# Side-chain swaps in a nanobody against a Parcubacteria protein

The starting design was a 125-residue nanobody set against a partly helical, partly stranded face of a pyridoxamine 5'-phosphate oxidase N-terminal domain-containing protein from the Parcubacteria group. All structures and binding outcomes here were computed, not measured.

Target sequence: MNNKSKEEALDFLMSQKGGVISTVSNNQPHSAYVFYDADEDFSVYFGTVIESNKHSNIQENNKVAFVVQTVNPPKTIQIRGEAFEVKDTEVLKNALANYVDIAKDQIKNSAPVTKIDAHGNLILYKIKPNWIKWSDFSGSGEGLVGTILLGDSR

Starting nanobody: EVQLVESGGGLVQPGGSLRLSCAASGFKISHYAIAWFRQAPGKEREGVSGINQQYGNIYYADSVKGRFTISSDNAKNTVYLQMNSLRPEDTAVYYCARGRFKFWGIVDESNYKYWGKGTLVTVSS

Numbering runs sequentially along each chain, without an antibody scheme. The binder's CDR1 lay against the target's Asp11, Met14 and Ser15, and CDR2 reached from that helix to Lys17 and Ile102. CDR3 followed the target stretch from Tyr36 to Glu40, also touching Tyr45 and Ala95. Every swap was made in the binder and compared with the baseline, the best design up to that step.

## Step 1: p.His31Asn

His31 in CDR1 hydrogen-bonded to target Asp11 and rested against Asp11, Met14 and Ser15. The swap matched the baseline in silico and was not kept. Asn31 bonded to both the side chain and backbone of Asp11 and still touched Met14 and Ser15, so a small amide seemed able to do the ring's job.

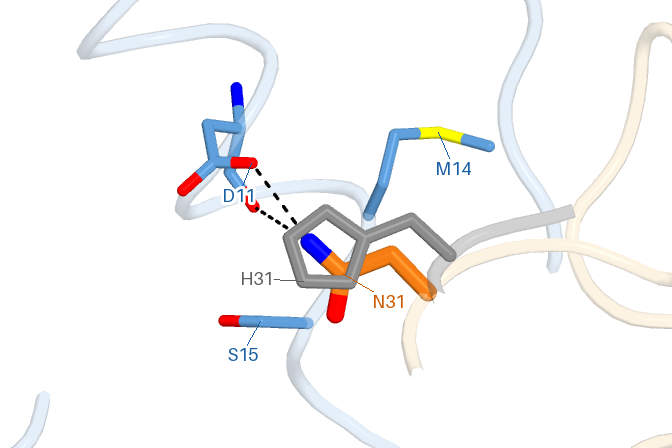
The p.His31Asn swap beside target Asp11, Met14 and Ser15, with the old side chain gray, the new one orange and target residues blue. Dashes in these pictures mark polar contacts in a single prediction; only those that persist from model to model count as bonds in the text.

## Step 2: p.Tyr32His/p.Phe103Lys

Tyr32 in CDR1 leaned on target Met14, while Phe103 in CDR3 lay against target Tyr36 and Asp37, its backbone bonded to Asp37. This pair underperformed in silico. The complex could not be placed reliably; lost aromatic packing was a plausible cause, at either position.

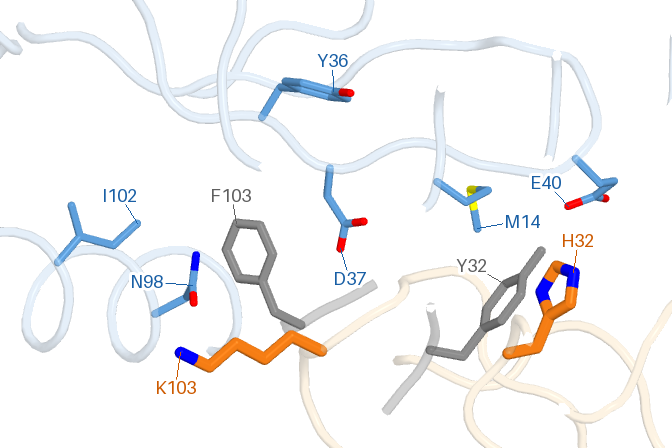
The p.Tyr32His/p.Phe103Lys swaps near target Met14, Tyr36 and Asp37.

## Step 3: p.Arg100Gln/p.Lys113Phe

In CDR3, Arg100 formed a salt bridge with target Asp39, and Lys113 with target Glu40. In silico the variant was level with the baseline, which stayed. Gln100 touched Asp39 and hydrogen-bonded to the target's Ala38 backbone, whereas Phe113 found no lasting partner. Both bridges appeared dispensable in this combination.

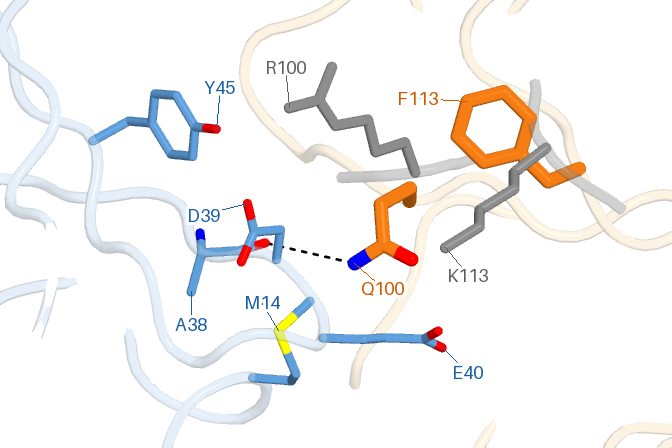
The p.Arg100Gln/p.Lys113Phe swaps near target Ala38, Asp39 and Glu40.

## Step 4: p.Tyr55Lys/p.Arg100Lys

Tyr55 in CDR2 rested on target Ile102, and Arg100 paired with target Asp39. Together the lysines underperformed in silico. The modelled placement was too uncertain to explain why, although the positive charge at position 100 had been preserved.

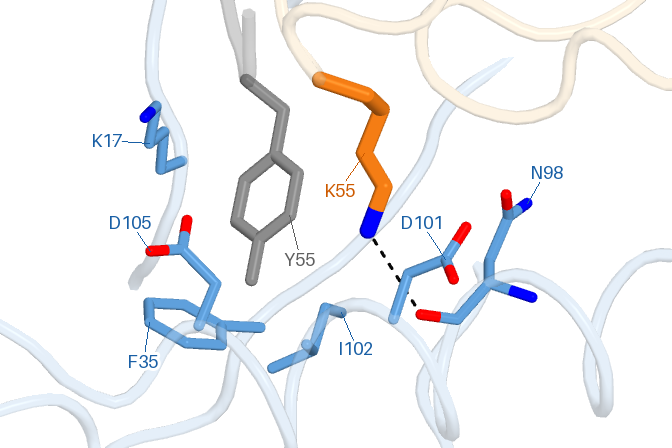
The p.Tyr55Lys swap near target Lys17, Asp101 and Ile102.

## Step 5: p.Lys28Tyr/p.Tyr114Glu

Lys28 in CDR1 made a salt bridge with target Asp11, and Tyr114 in CDR3 lay against target Glu40 and hydrogen-bonded to it. The resulting design underperformed in silico and had no dependable pose. Removing a charge pair and putting an acid near Glu40 could each have contributed.

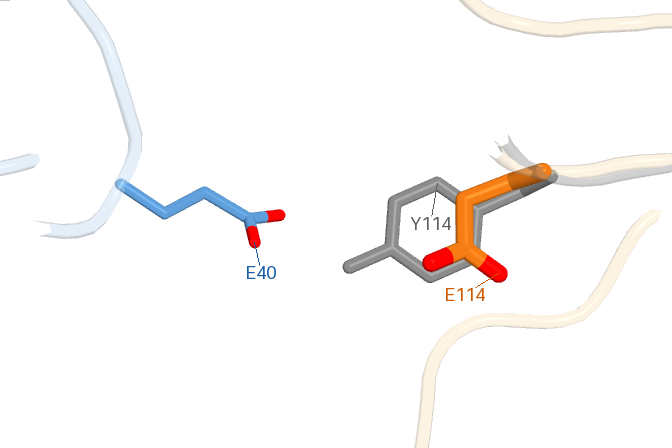
The p.Tyr114Glu swap beside target Glu40, with the variant laid onto the baseline's pose.

## Step 6: p.Lys28Pro/p.Tyr55Arg

These swaps replaced Lys28, the partner of target Asp11, and Tyr55, which touched target Ile102. In silico, the variant underperformed. Its position on the target was unresolved. Proline removes the charge and restricts the backbone, which may have hurt CDR1, but its effect could not be separated from the arginine's.

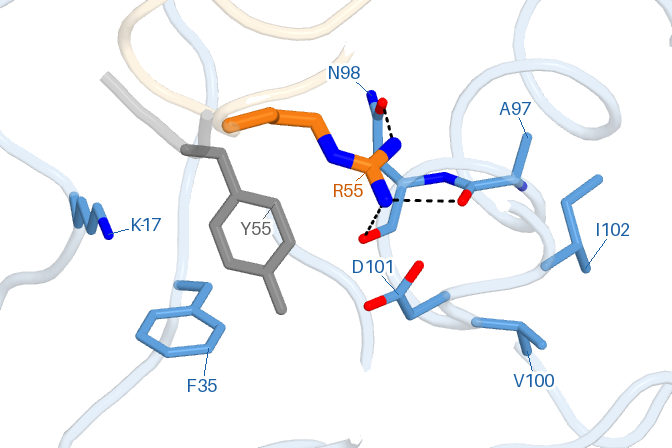
The p.Tyr55Arg swap near target Lys17, Asp101 and Ile102.

## Step 7: p.Tyr55Lys

Here only Tyr55, the contact with target Ile102, was replaced. The design performed about as well as the baseline in silico and was set aside. Lys55 formed a salt bridge with target Asp101, while binder Gln54 lost its bond to the target's Met14 backbone, perhaps an even trade. This pointed to p.Arg100Lys, or the combination, as the problem in step 4.

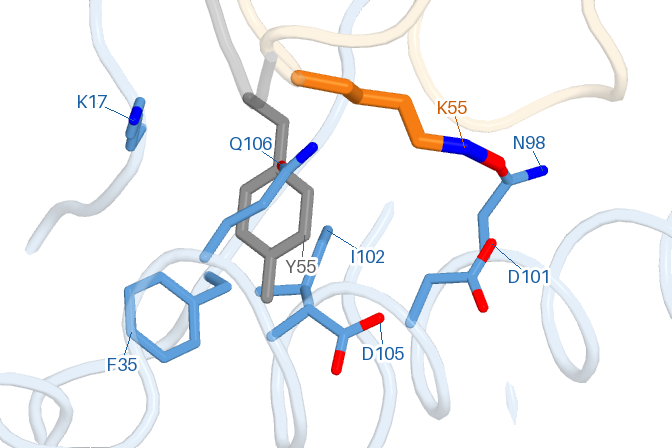
The p.Tyr55Lys swap among target Asp101, Ile102 and Asp105.

## Step 8: p.Tyr32Asp/p.Tyr114Phe

Tyr32 contacted target Met14, and Tyr114 hydrogen-bonded to target Glu40. Replacing both gave a design that underperformed in silico, with no trustworthy placement. Aspartate is a poor partner for methionine, and phenylalanine lacks tyrosine's hydroxyl, so either change might have mattered.

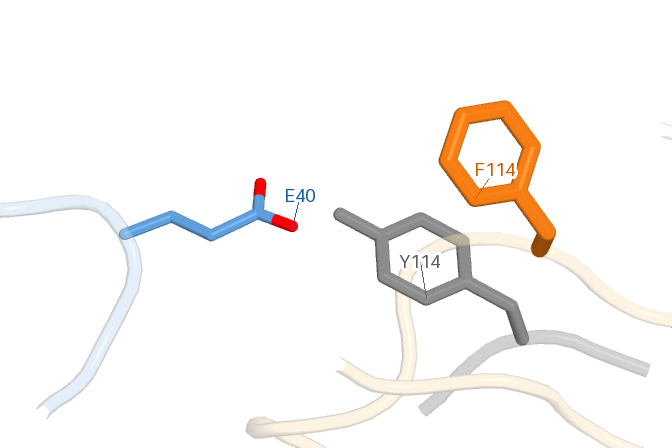
The p.Tyr114Phe swap beside target Glu40.

## Step 9: p.Trp104Met/p.Ile106Arg

In CDR3, Trp104 sat against target Tyr45 and Ala95, while Ile106 had no consistent contact. The pair outperformed the starting design in silico and became the baseline. Met104 only grazed target Asn98, and Arg106 brushed target Lys93, Asn94 and Ala97. However, binder Arg100 and Lys102 gained backbone-to-backbone bonds with target Glu40 and Ala38, respectively, although Tyr114 lost its Glu40 hydrogen bond. The loop may have settled better along the target, but neither swap could be credited alone.

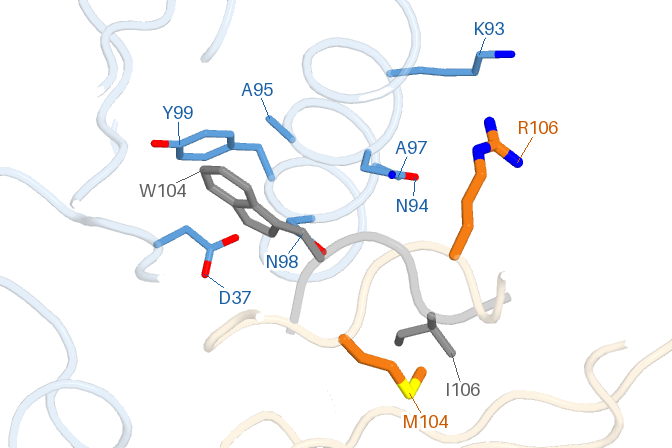
The p.Trp104Met/p.Ile106Arg swaps near target Asp37, Asn94, Ala95 and Asn98.

## Step 10: p.His31Asn/p.Asn111Leu

His31 now touched target Asp11 and Ser15, hydrogen-bonding to Asp11, and Asn111 in CDR3 hydrogen-bonded to target Asn94. This variant outperformed the baseline in silico, and both swaps were carried forward. Asn31 kept the Asp11 bond and touched Met14 and Ser15, while Leu111 rested on Asn94. Binder Lys28 regained its Asp11 bridge and CDR2 gained contacts with target Lys17, though the new backbone bonds from step 9 disappeared. Since p.His31Asn had been neutral earlier, leucine may have helped, but it was never tested alone.

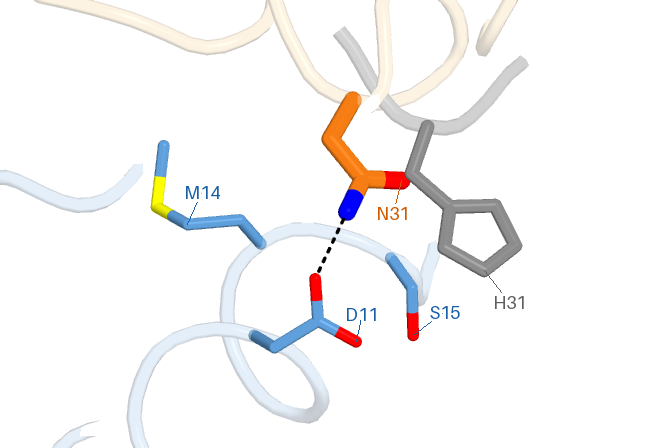
The p.His31Asn swap beside target Asp11, Met14 and Ser15.

## Step 11: p.Lys102Glu

Lys102 in CDR3 lay against target Met14, Tyr36 and Asp37. Its side chain hydrogen-bonded to the backbones of target Gln16 and Tyr36, and its own backbone bonded to Asp37. Reversing its charge underperformed by a wide margin in silico, leaving no reliable pose. Glutamate cannot donate hydrogen bonds to backbone carbonyls as lysine does, and Asp37 probably repelled it.

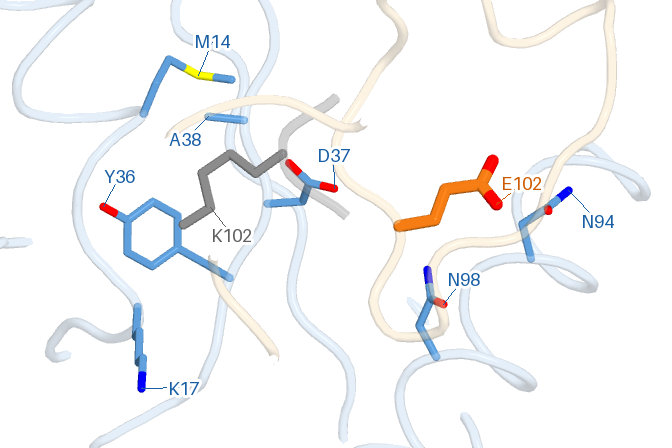
The p.Lys102Glu swap near target Met14, Tyr36 and Asp37, with the variant laid onto the baseline's pose.

## Step 12: p.Asn57Asp/p.Tyr114Glu

Asn57 in CDR2 skimmed target Asn98 and Asp101, and Tyr114 was again bonded to target Glu40. The two acids underperformed severely in silico. Asp57 sat near Asp101 and Glu114 near Glu40, while binder Arg100 lost its bridge to target Asp39. Repulsion between like charges was the likely cause.

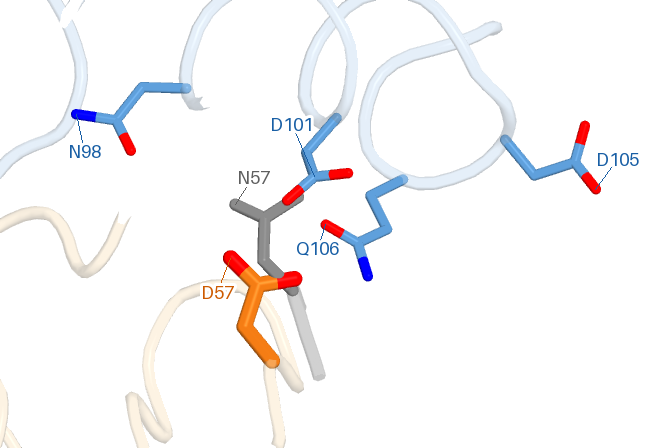
The p.Asn57Asp swap near target Asn98, Asp101 and Asp105.

## Step 13: p.Arg98Ile/p.Gly105Asn

In CDR3, Arg98 formed a salt bridge with target Glu40, and Gly105 lightly touched target Asn94 and Asn98. In silico, this design underperformed heavily. Asn105 hydrogen-bonded to target Asn94, Asn98 and Asp101, but Ile98 made no stable contact, and binder Arg100 lost its bridge to target Asp39. The added bonds apparently could not offset the lost charge pairs, or the lost flexibility of glycine.

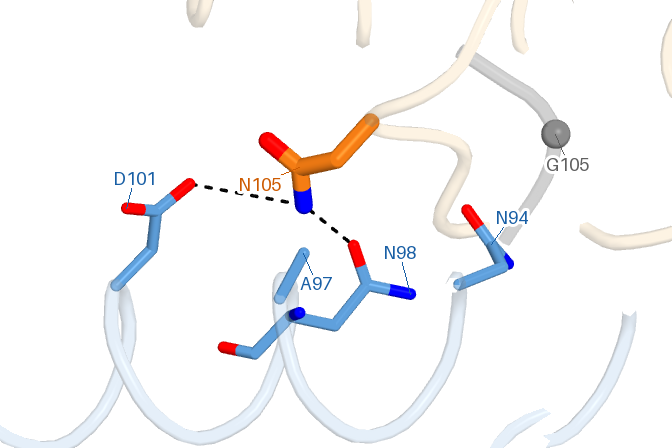
The p.Gly105Asn swap near target Asn94, Ala97, Asn98 and Asp101, with the old binder laid onto the new pose.

## Step 14: p.Asn57Ser/p.Arg98Leu

Asn57 had only glancing contact with target Asn98 and Asp101, whereas Arg98 paired with target Glu40. The variant greatly underperformed in silico and could not be positioned with confidence. Replacement of Arg98 was shared with step 13, making it the stronger suspect, though it was never isolated.

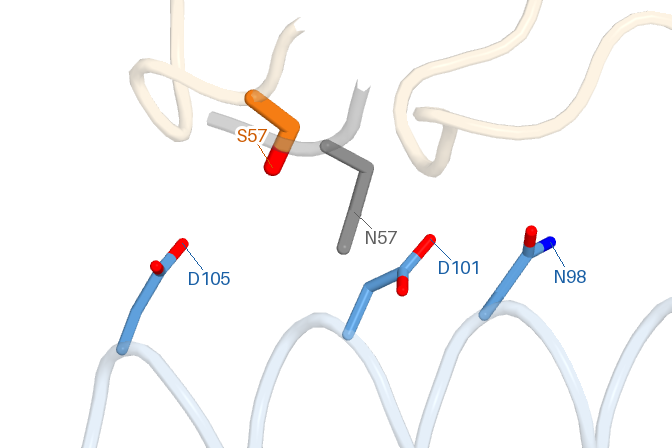
The p.Asn57Ser swap near target Asn98, Asp101 and Asp105.

## Step 15: p.Tyr32Phe/p.Gly105Asp

Tyr32 rested on target Met14, and Gly105 grazed target Asn94 and Asn98. These swaps underperformed the baseline markedly in silico. Phe32 kept the Met14 contact, binder Asp105 just reached target Asn94 and Ala97, and binder Phe101 lost contact with target Asp39. Such modest changes did not explain the drop; the loop may have needed glycine's flexibility.

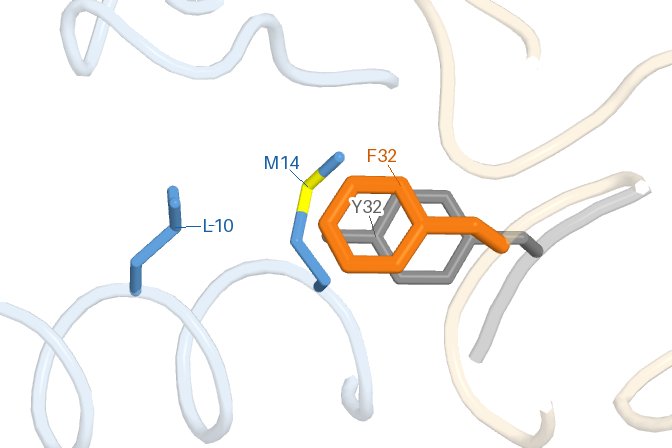
The p.Tyr32Phe swap beside target Leu10 and Met14.

## Step 16: p.Gln54Ser/p.Arg100Asp

Gln54 in CDR2 hydrogen-bonded to target Ser15 and Lys17, while Arg100 bridged to target Asp39 and hydrogen-bonded to target Tyr45. The pair underperformed sharply in silico. The shorter Ser54 scarcely reached target Met14 and Lys17, and Asp100 lay near target Glu40. As glutamine had been tolerated at position 100, repulsion or the shortened CDR2 side chain seemed likelier causes than the missing bridge alone.

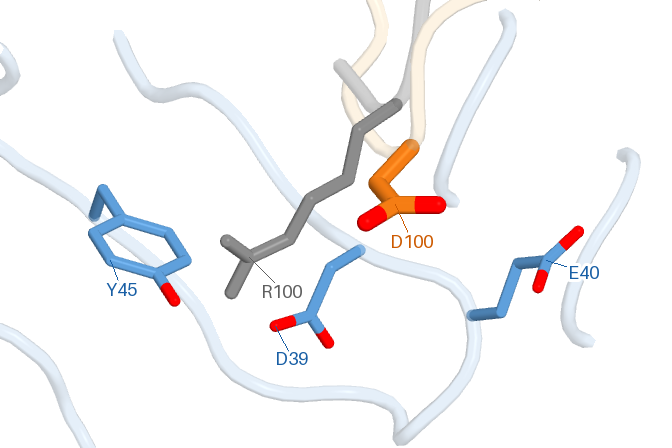
The p.Arg100Asp swap near target Asp39, Glu40 and Tyr45.

## Step 17: p.Val107Leu

Val107 in CDR3 had no persistent contact with the target. Leucine outperformed it in silico and was kept. Leu107 made no steady contact either, but binder Lys102 regained its backbone bond with target Ala38 and Met104 touched target Asn94, although binder Arg100 neared the like-charged target Lys126. The benefit was presumably indirect, through the shape of the loop.

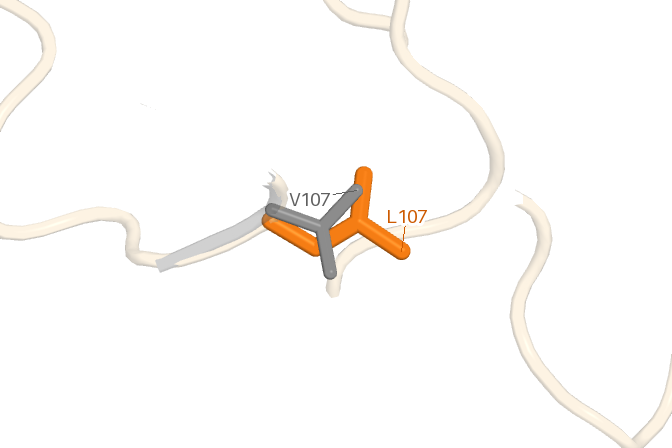
The p.Val107Leu swap, with no target residue close enough to be drawn.

## The resulting design

The best design carried p.His31Asn/p.Trp104Met/p.Ile106Arg/p.Val107Leu/p.Asn111Leu. It far outperformed the starting design in silico, with a confidently predicted interface.

Final nanobody: EVQLVESGGGLVQPGGSLRLSCAASGFKISNYAIAWFRQAPGKEREGVSGINQQYGNIYYADSVKGRFTISSDNAKNTVYLQMNSLRPEDTAVYYCARGRFKFMGRLDESLYKYWGKGTLVTVSS

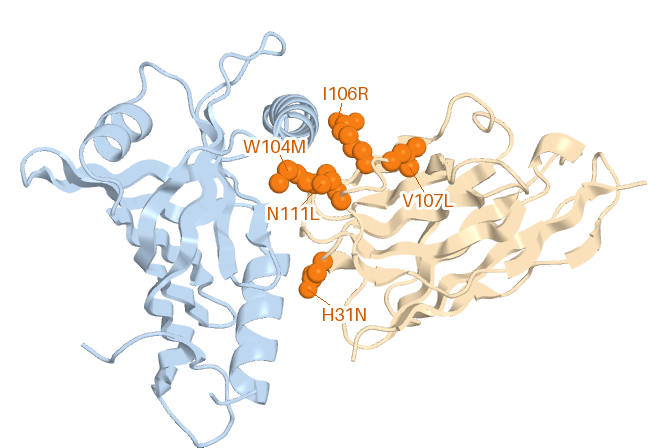
The final complex, with the target pale blue, the binder pale orange and side chains that differ from the start as orange spheres.

## What this target wants from a binder

The predictions favored a CDR3 running along the target's Tyr36 to Glu40, with lysine at binder position 102 donating hydrogen bonds to the target backbone. Around it, the binder's aromatic Phe101 and Phe103 and flexible Met104 covered target Asp37 and its neighbors. Glycine at 105, Arg106 reaching target Asp101, and leucines at 107 and 111 completed the favored loop.

Positive or hydrogen-donating side chains suited the target's acids: binder Lys28 and Asn31 at Asp11, Asn57 at Asp101, Arg100 at Asp39, and Arg98 and Tyr114 at Glu40. Binder Tyr32 and Gln54 held target Met14 and Ser15. Position 55 tolerated lysine, and positions 100 and 113 together tolerated neutral residues.

Above all, the predictions argued against adding acids to this face, since every variant with a new aspartate or glutamate underperformed. They also disfavored replacing binder Lys28, Tyr32, Arg98, Gly105 or Tyr114, although that evidence came entirely from paired swaps.